Side-chain edits in a minibinder against a Demequina Panacea domain-containing protein

The target is a Panacea domain-containing protein from Demequina.

Target sequence: MTDARDFDVAQRIYQKLGWVDSWKLQKLTYYAQAWSLAWTGRPIFADRLEAWADGPVAPTLFRVNKYGRDHIHDTRLPDADISRLEPNALAIVDEVVRFYGEFDKPALVNLTHGERPWRAAYQRGKNSLIESVDMYRFYSELAEIGGAVPSRPAMSVDVVNDDVFDAAFEAELPRWTRTLERLAQ

Starting minibinder: MFEELIEELDEVIEYGKKHNLLTEVQLEVLEELKEMVEELRDDPDSEKKDKKLEEIIDELRRFLRRRLRRR

Computed backbone of the complex, before any changes:
Amino acid sequence: MTDARDFDVAQRIYQKLGWVDSWKLQKLTYYAQAWSLAWTGRPIFADRLEAWADGPVAPTLFRVNKYGRDHIHDTRLPDADISRLEPNALAIVDEVVRFYGEFDKPALVNLTHGERPWRAAYQRGKNSLIESVDMYRFYSELAEIGGAVPSRPAMSVDVVNDDVFDAAFEAELPRWTRTLERLAQ
Amino acid sequence: MFEELIEELDEVIEYGKKHNLLTEVQLEVLEELKEMVEELRDDPDSEKKDKKLEEIIDELRRFLRRRLRRR
Repeated sequence: MTDARDFDVAQRIYQKLGWVDSWKLQKLTYYAQAWSLAWTGRPIFADRLEAWADGPVAPTLFRVNKYGRDHIHDTRLPDADISRLEPNALAIVDEVVRFYGEFDKPALVNLTHGERPWRAAYQRGKNSLIESVDMYRFYSELAEIGGAVPSRPAMSVDVVNDDVFDAAFEAELPRWTRTLERLAQ
Repeated sequence: MFEELIEELDEVIEYGKKHNLLTEVQLEVLEELKEMVEELRDDPDSEKKDKKLEEIIDELRRFLRRRLRRR
């Protein structure tokens, strides 16, 4: 469990980039969560992400950062505290900033529109929750394919790996394959 | 046949939960896959069963590959 909030991630993004428009900030915050799920199996924050018409949005961050902040270029978010971000989260945010930070808003909107987590949620209705499991599946697969994706940073992974557990799991796959072969006869 | 696969997946899920070897989204993936196998058991349409089971096996393969990469 983490105490980190979506606006803590956004505050780090401001720290790294200076001011960016509020919709670009939203997409970068979304991608930080997406790649955390893909690389570690864990979210950075528990705040909701929703599928809005112009892409993923964190509503809590939206409420904190709305009403004119864009035209005064204010980079200080109320209640934000970067110290809530654990070292893995900081590394993830910094890599997301490095990779996506050069994209403009229309490019980020277009990119997220082409990705299943947003599309699946948007098909359920405007402002529907983007499921963390959908993000985990999609961005994990994207990482496996490679190409134009962020690079996994050096991080400690705190999932206890049990070689016996993983070996037992791997041993089950041939049984499933044999079952499929029997069903096909 | 499907009952054996369901029991095996249950054992993997329960062991992983008991020993904190699975994150919340990883548990969700495995629970969804178990539900898919249960639906296949209850669906009389045999032609769809082999294709759907193949999809489940592919998802399990990807799931394990992702875990091994994290090491």

All structures and outcomes here are computational predictions, and none has been checked by experiment.

The first design carries Glu32→Ala, and the modelled interface deteriorates. In the binder's second helix, Glu32 forms a salt bridge with target Arg137, whereas alanine makes no lasting contact. Leaving that arginine without its acidic partner is the likely cost. The starting sequence remains the parent.

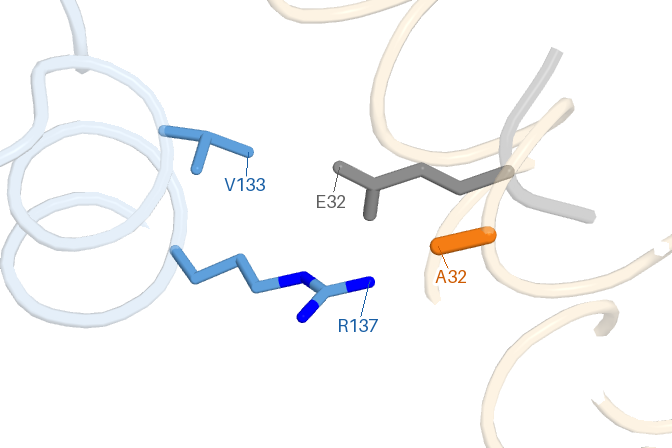
Glu32→Ala near target Val133 and Arg137, with the old side chain gray, the new one orange and target residues blue. These views use one predicted model apiece and draw its polar contacts as dashes; the discussion ignores those that don't recur across predictions.

Asp50→Glu, in the third helix, is predicted to be harmless but no improvement. The longer acid rests against target Ala184 instead of Leu183. Neither neighbor offers a charged side chain, which may be why length matters little. The edit is not kept.

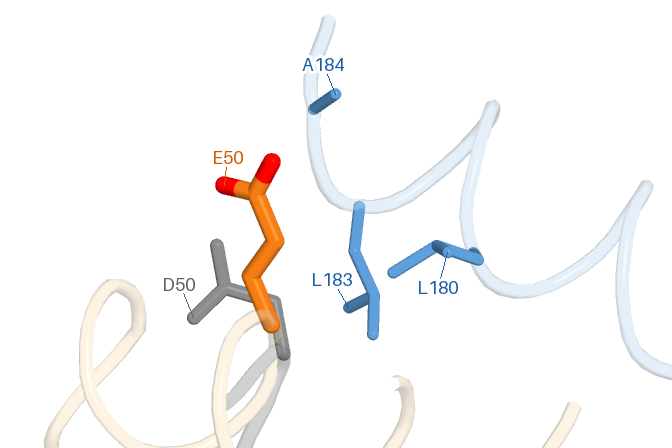
Asp50→Glu with target Leu180, Leu183 and Ala184.

With Glu59→Asp + Leu60→Glu, the modelled interface deteriorates sharply, and the binder can no longer be placed reliably. In the parent's third helix, Glu59 only grazes target Arg137, while Leu60 lies against target Phe169 and Trp176. Forcing a charge among those rings is a plausible cause, although the edits are not tested separately.

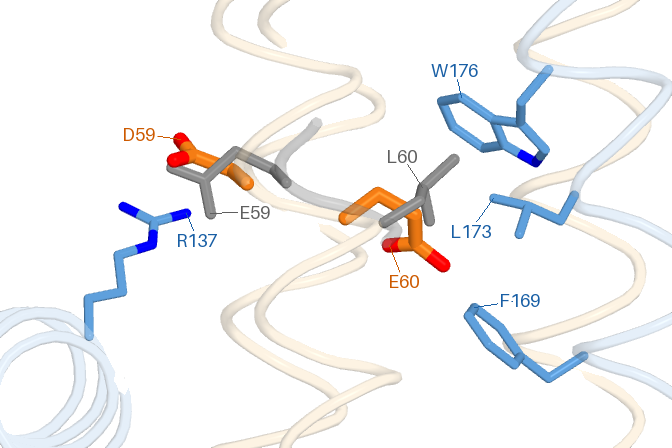
Glu59→Asp + Leu60→Glu with target Arg137, Phe169, Leu173 and Trp176.

Val25→Ile is computed to be unfavorable. Early in the second helix, valine nestles among target Leu37, Gly41, Ser132 and Tyr136. Isoleucine keeps the latter pair and reaches target Val133, but loses Leu37 and Gly41, suggesting that the site suits the smaller branched side chain.

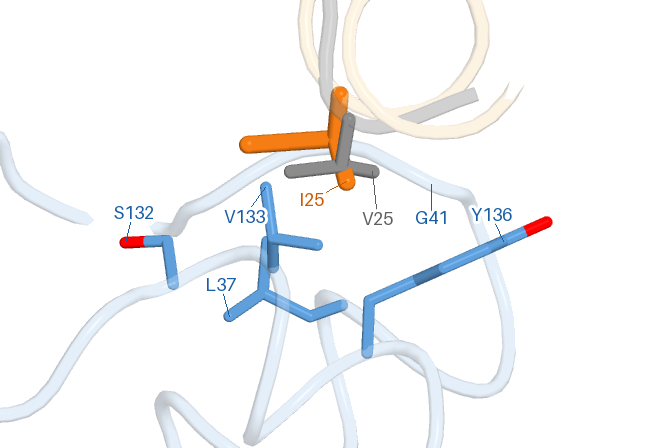
Val25→Ile among target Leu37, Gly41, Ser132, Val133 and Tyr136.

Leu21→Phe + Phe63→Val leaves the modelled interface about as good as before. In the loop after the first helix, the new phenylalanine retains leucine's contact with target Phe165 but not those with Val160 and Asp162. Position 63, in the third helix, trades target Phe169 for Tyr136. The binder shifts as a whole, so gains and losses may cancel. The parent stands.

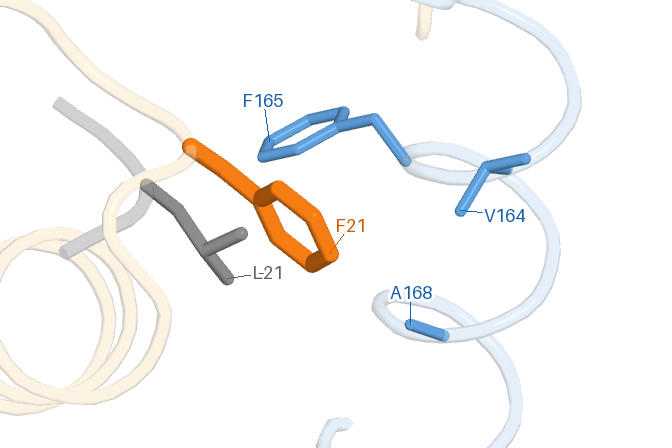
Leu21→Phe near target Val164, Phe165 and Ala168, with the old binder laid onto the new pose.

Phe63→Met is predicted to be harmful. Methionine still meets target Phe169, but binder Leu53 loses target Thr179 and binder Glu54 loses target Leu180. A flexible chain may seat this helix less well than the ring does, though the contacts do not establish why.

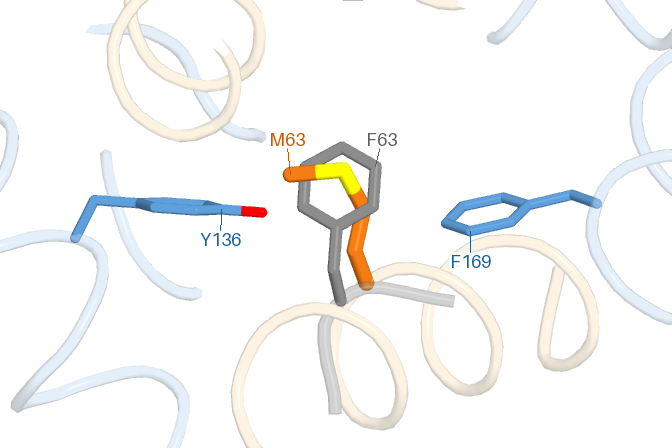
Phe63→Met with target Tyr136 and Phe169.

The modelled interface deteriorates with Phe2→Asn + Glu32→His, and the binder's position becomes uncertain. The pair removes a hydrophobic contact between the start of the first helix and target Leu183, along with the salt bridge to target Arg137. The harm echoes the earlier loss of Glu32, but either edit could contribute.

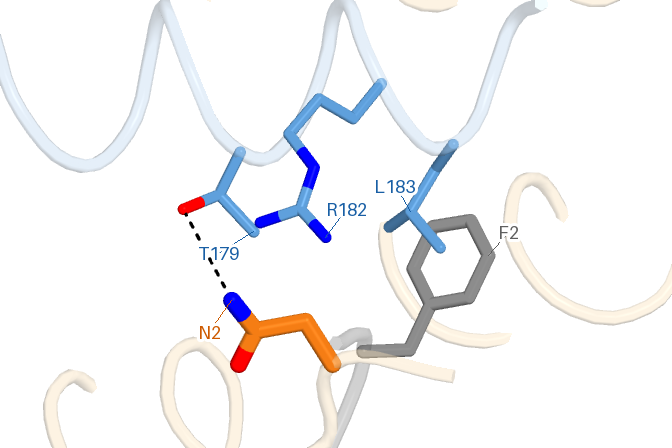
Phe2→Asn near target Thr179, Arg182 and Leu183.

Phe63→Tyr is computed to be strongly unfavorable, yielding no dependable arrangement of the complex. The only addition is a hydroxyl on the ring that touches target Phe169. That polar group may lack room or a hydrogen-bond partner, though no trustworthy contacts are available to confirm this.

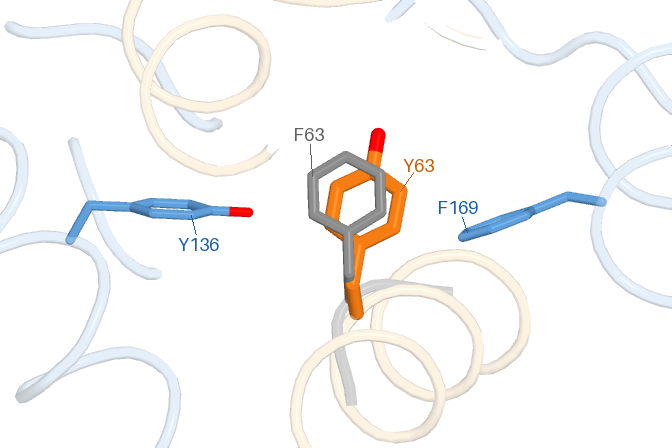
Phe63→Tyr with target Tyr136 and Phe169.

With Val12→Ile, the modelled interface improves. This first-helix position moves from target Phe165 and Phe169 to Trp176 as the binder shifts. Binder Glu4 and Glu11 gain salt bridges to target Arg182 and Arg175, respectively, while binder Phe2 leaves target Leu183. The benefit probably comes from the whole rearrangement rather than the added methylene alone. This design becomes the parent.

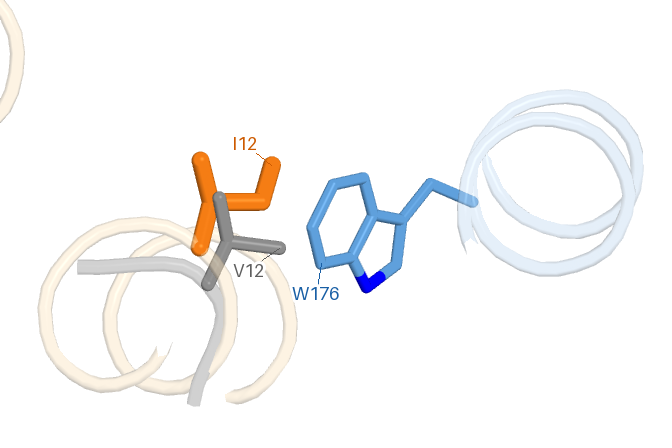
Val12→Ile beside target Trp176, with the old binder laid onto the new pose.

Tyr15→Met + Arg62→Ser is predicted to be harmful. In the first helix, Tyr15 hydrogen-bonds to the backbone of target Ala168 and lies against Glu172 and Trp176. Methionine, lacking the hydroxyl, simply touches target Phe165 and Ala168. In the third helix, serine gives up arginine's salt bridge to target Glu141. Either loss could account for the result.

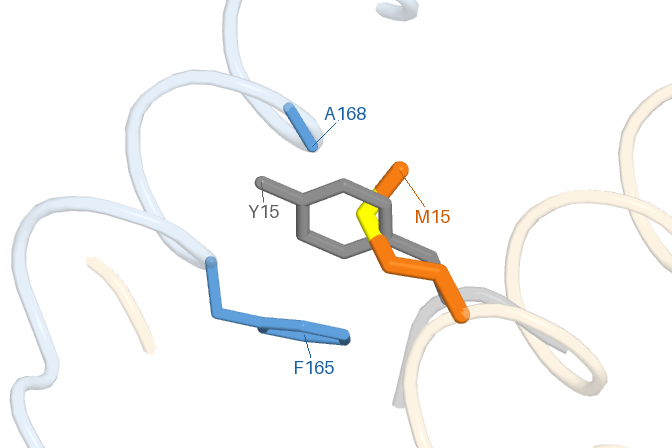
Tyr15→Met near target Phe165 and Ala168, with the old binder laid onto the new pose.

For Phe63→Trp + Arg69→Ile, the modelled interface deteriorates severely. Phe63 now sits against target Tyr136, but the bulkier tryptophan meets Phe169 instead. Isoleucine, near the end of the third helix, cannot replace the salt bridge to target Glu144, and binder Arg62 also loses its bridge to Glu141. Altered packing and lost charge pairing may both matter.

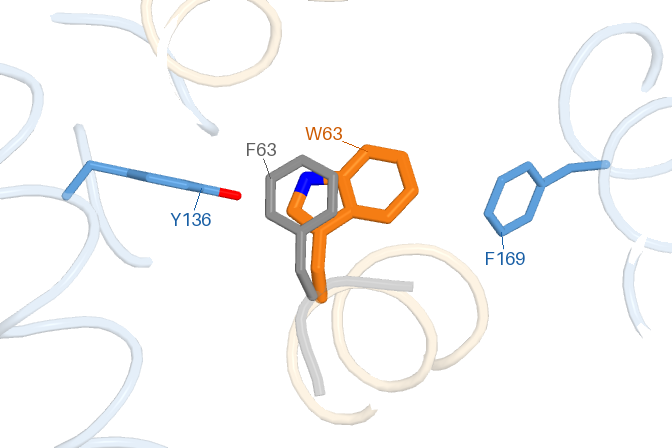
Phe63→Trp with target Tyr136 and Phe169.

Arg70→Gln is computed to make no real difference. Near the binder's C-terminus, a salt bridge to target Asp158 gives way to a backbone hydrogen bond with target Arg152. The exchange appears roughly even, and the parent keeps its arginine.

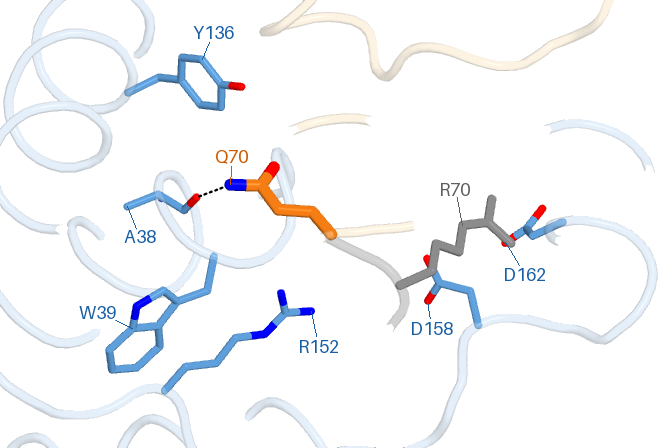
Arg70→Gln with target residues including Arg152, Asp158 and Asp162.

Arg61→Leu is predicted to be harmful. This third-helix arginine lies along target Leu180, while leucine contacts target Leu173 and Trp176. Although that pairing looks chemically suitable, the binder shifts, Ile12 leaves target Trp176, and the Glu4 and Glu11 salt bridges of the parent are lost. The disruption seems to outweigh the local gain.

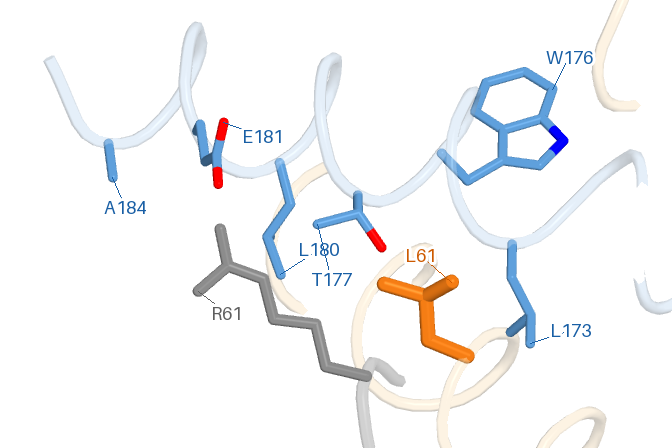
Arg61→Leu with target residues including Leu173, Trp176 and Leu180.

Leu21→Gly + Phe63→Leu is computed to be highly unfavorable. Glycine keeps only a faint contact with target Phe165, and leucine at 63 meets target Phe169 in place of Tyr136. Binder Arg62 and Arg66 both lose salt bridges to target Glu141, which points to a disturbed third helix without separating the edits' effects.

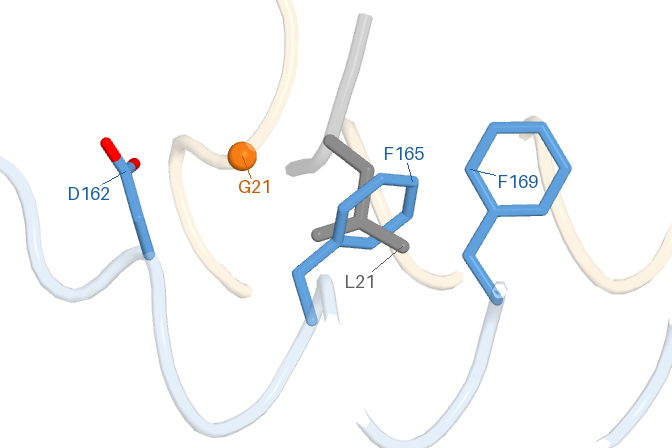
Leu21→Gly near target Asp162, Phe165 and Phe169.

The modelled interface deteriorates with Ile57→Ala. From the third helix, isoleucine covers target Leu180, Leu183 and Ala184, whereas alanine scarcely reaches Leu180. This nonpolar patch apparently needs more than a methyl group.

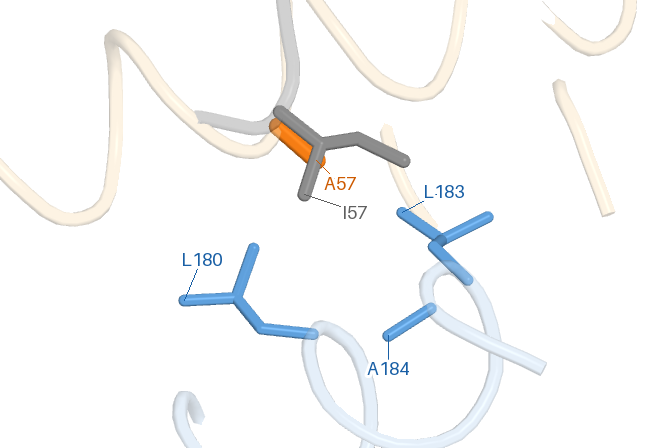
Ile57→Ala with target Leu180, Leu183 and Ala184.

Leu21→Gly + Glu54→Lys is predicted to be helpful. Glycine again loosens contact with target Phe165, and lysine, in the third helix where glutamate had no steady partner, just brushes target Ala184. These slight contacts do not explain the gain. Elsewhere, binder Glu11 gains a hydrogen bond to target Trp176 and Ile12 reaches target Phe169, so the first helix may settle better. Both edits enter the parent. Since glycine is tolerated here, Phe63→Leu becomes the likelier cause of harm in the earlier pair.

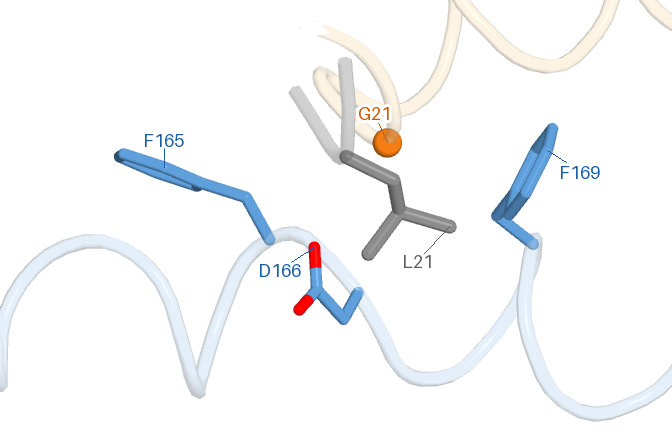
Leu21→Gly near target Phe165, Asp166 and Phe169.

With Met36→Glu, the modelled interface improves. Methionine in the second helix hardly contacts target Arg137, but glutamate forms a salt bridge with it, joining binder Glu32 and Glu59. This added charge pairing probably explains the gain, even though binder Ile57 loses target Leu180. The edit is kept.

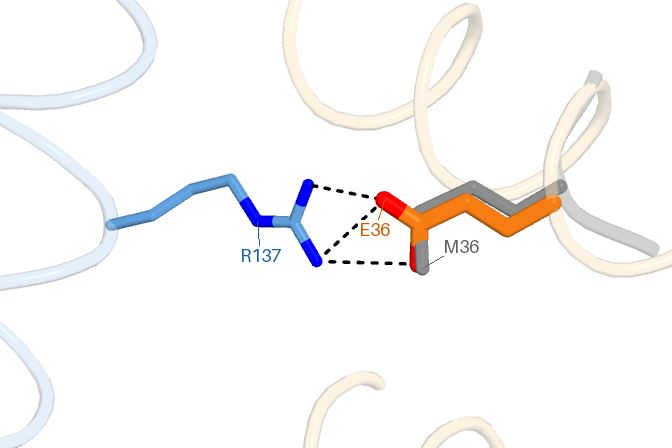
Met36→Glu beside target Arg137.

The best design overall carries Val12→Ile + Leu21→Gly + Met36→Glu + Glu54→Lys. Its interface is confidently modelled and computed to be far better than the starting one.

Final minibinder: MFEELIEELDEIIEYGKKHNGLTEVQLEVLEELKEEVEELRDDPDSEKKDKKLKEIIDELRRFLRRRLRRR

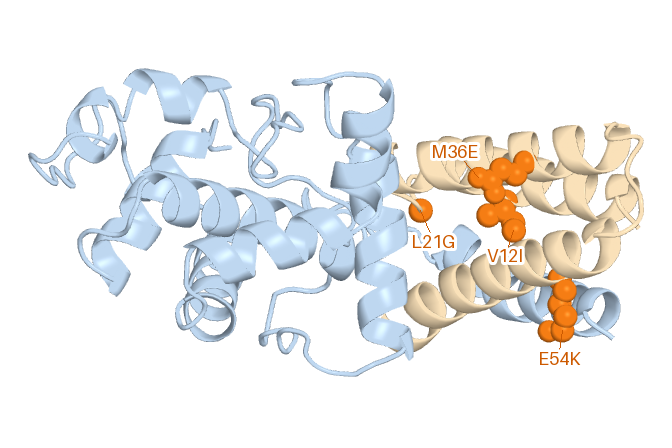
The final complex, with the target pale blue, the binder pale orange and side chains that differ from the start as orange spheres.

The predictions favor a binder that covers the nonpolar face of the target's C-terminal helix. Binder Ile12 and Tyr15 lie against target Phe169 and Trp176, while binder Ile57, Leu60 and Leu64 cover the stretch from target Trp176 to Ala184. Substantial hydrophobic or aromatic side chains suit these positions. Around target Tyr136, the preference is for compact valine at binder position 25 and phenylalanine at 63, where valine is tolerated in one paired design but every design with methionine, tyrosine, tryptophan or leucine fares worse.

The predictions also favor matching the surrounding charges: acids at binder positions 32 and 36 for target Arg137, acids at 4 and 11 for target Arg182 and Arg175, and arginines at 62, 66 and 69 for target Glu141 and Glu144. Binder positions 21, 50 and 70 allow some latitude. Changes to avoid are removing the acid at 32, enlarging 25, trimming 57 to alanine, replacing Arg61 with leucine and, probably, placing a charge at 60.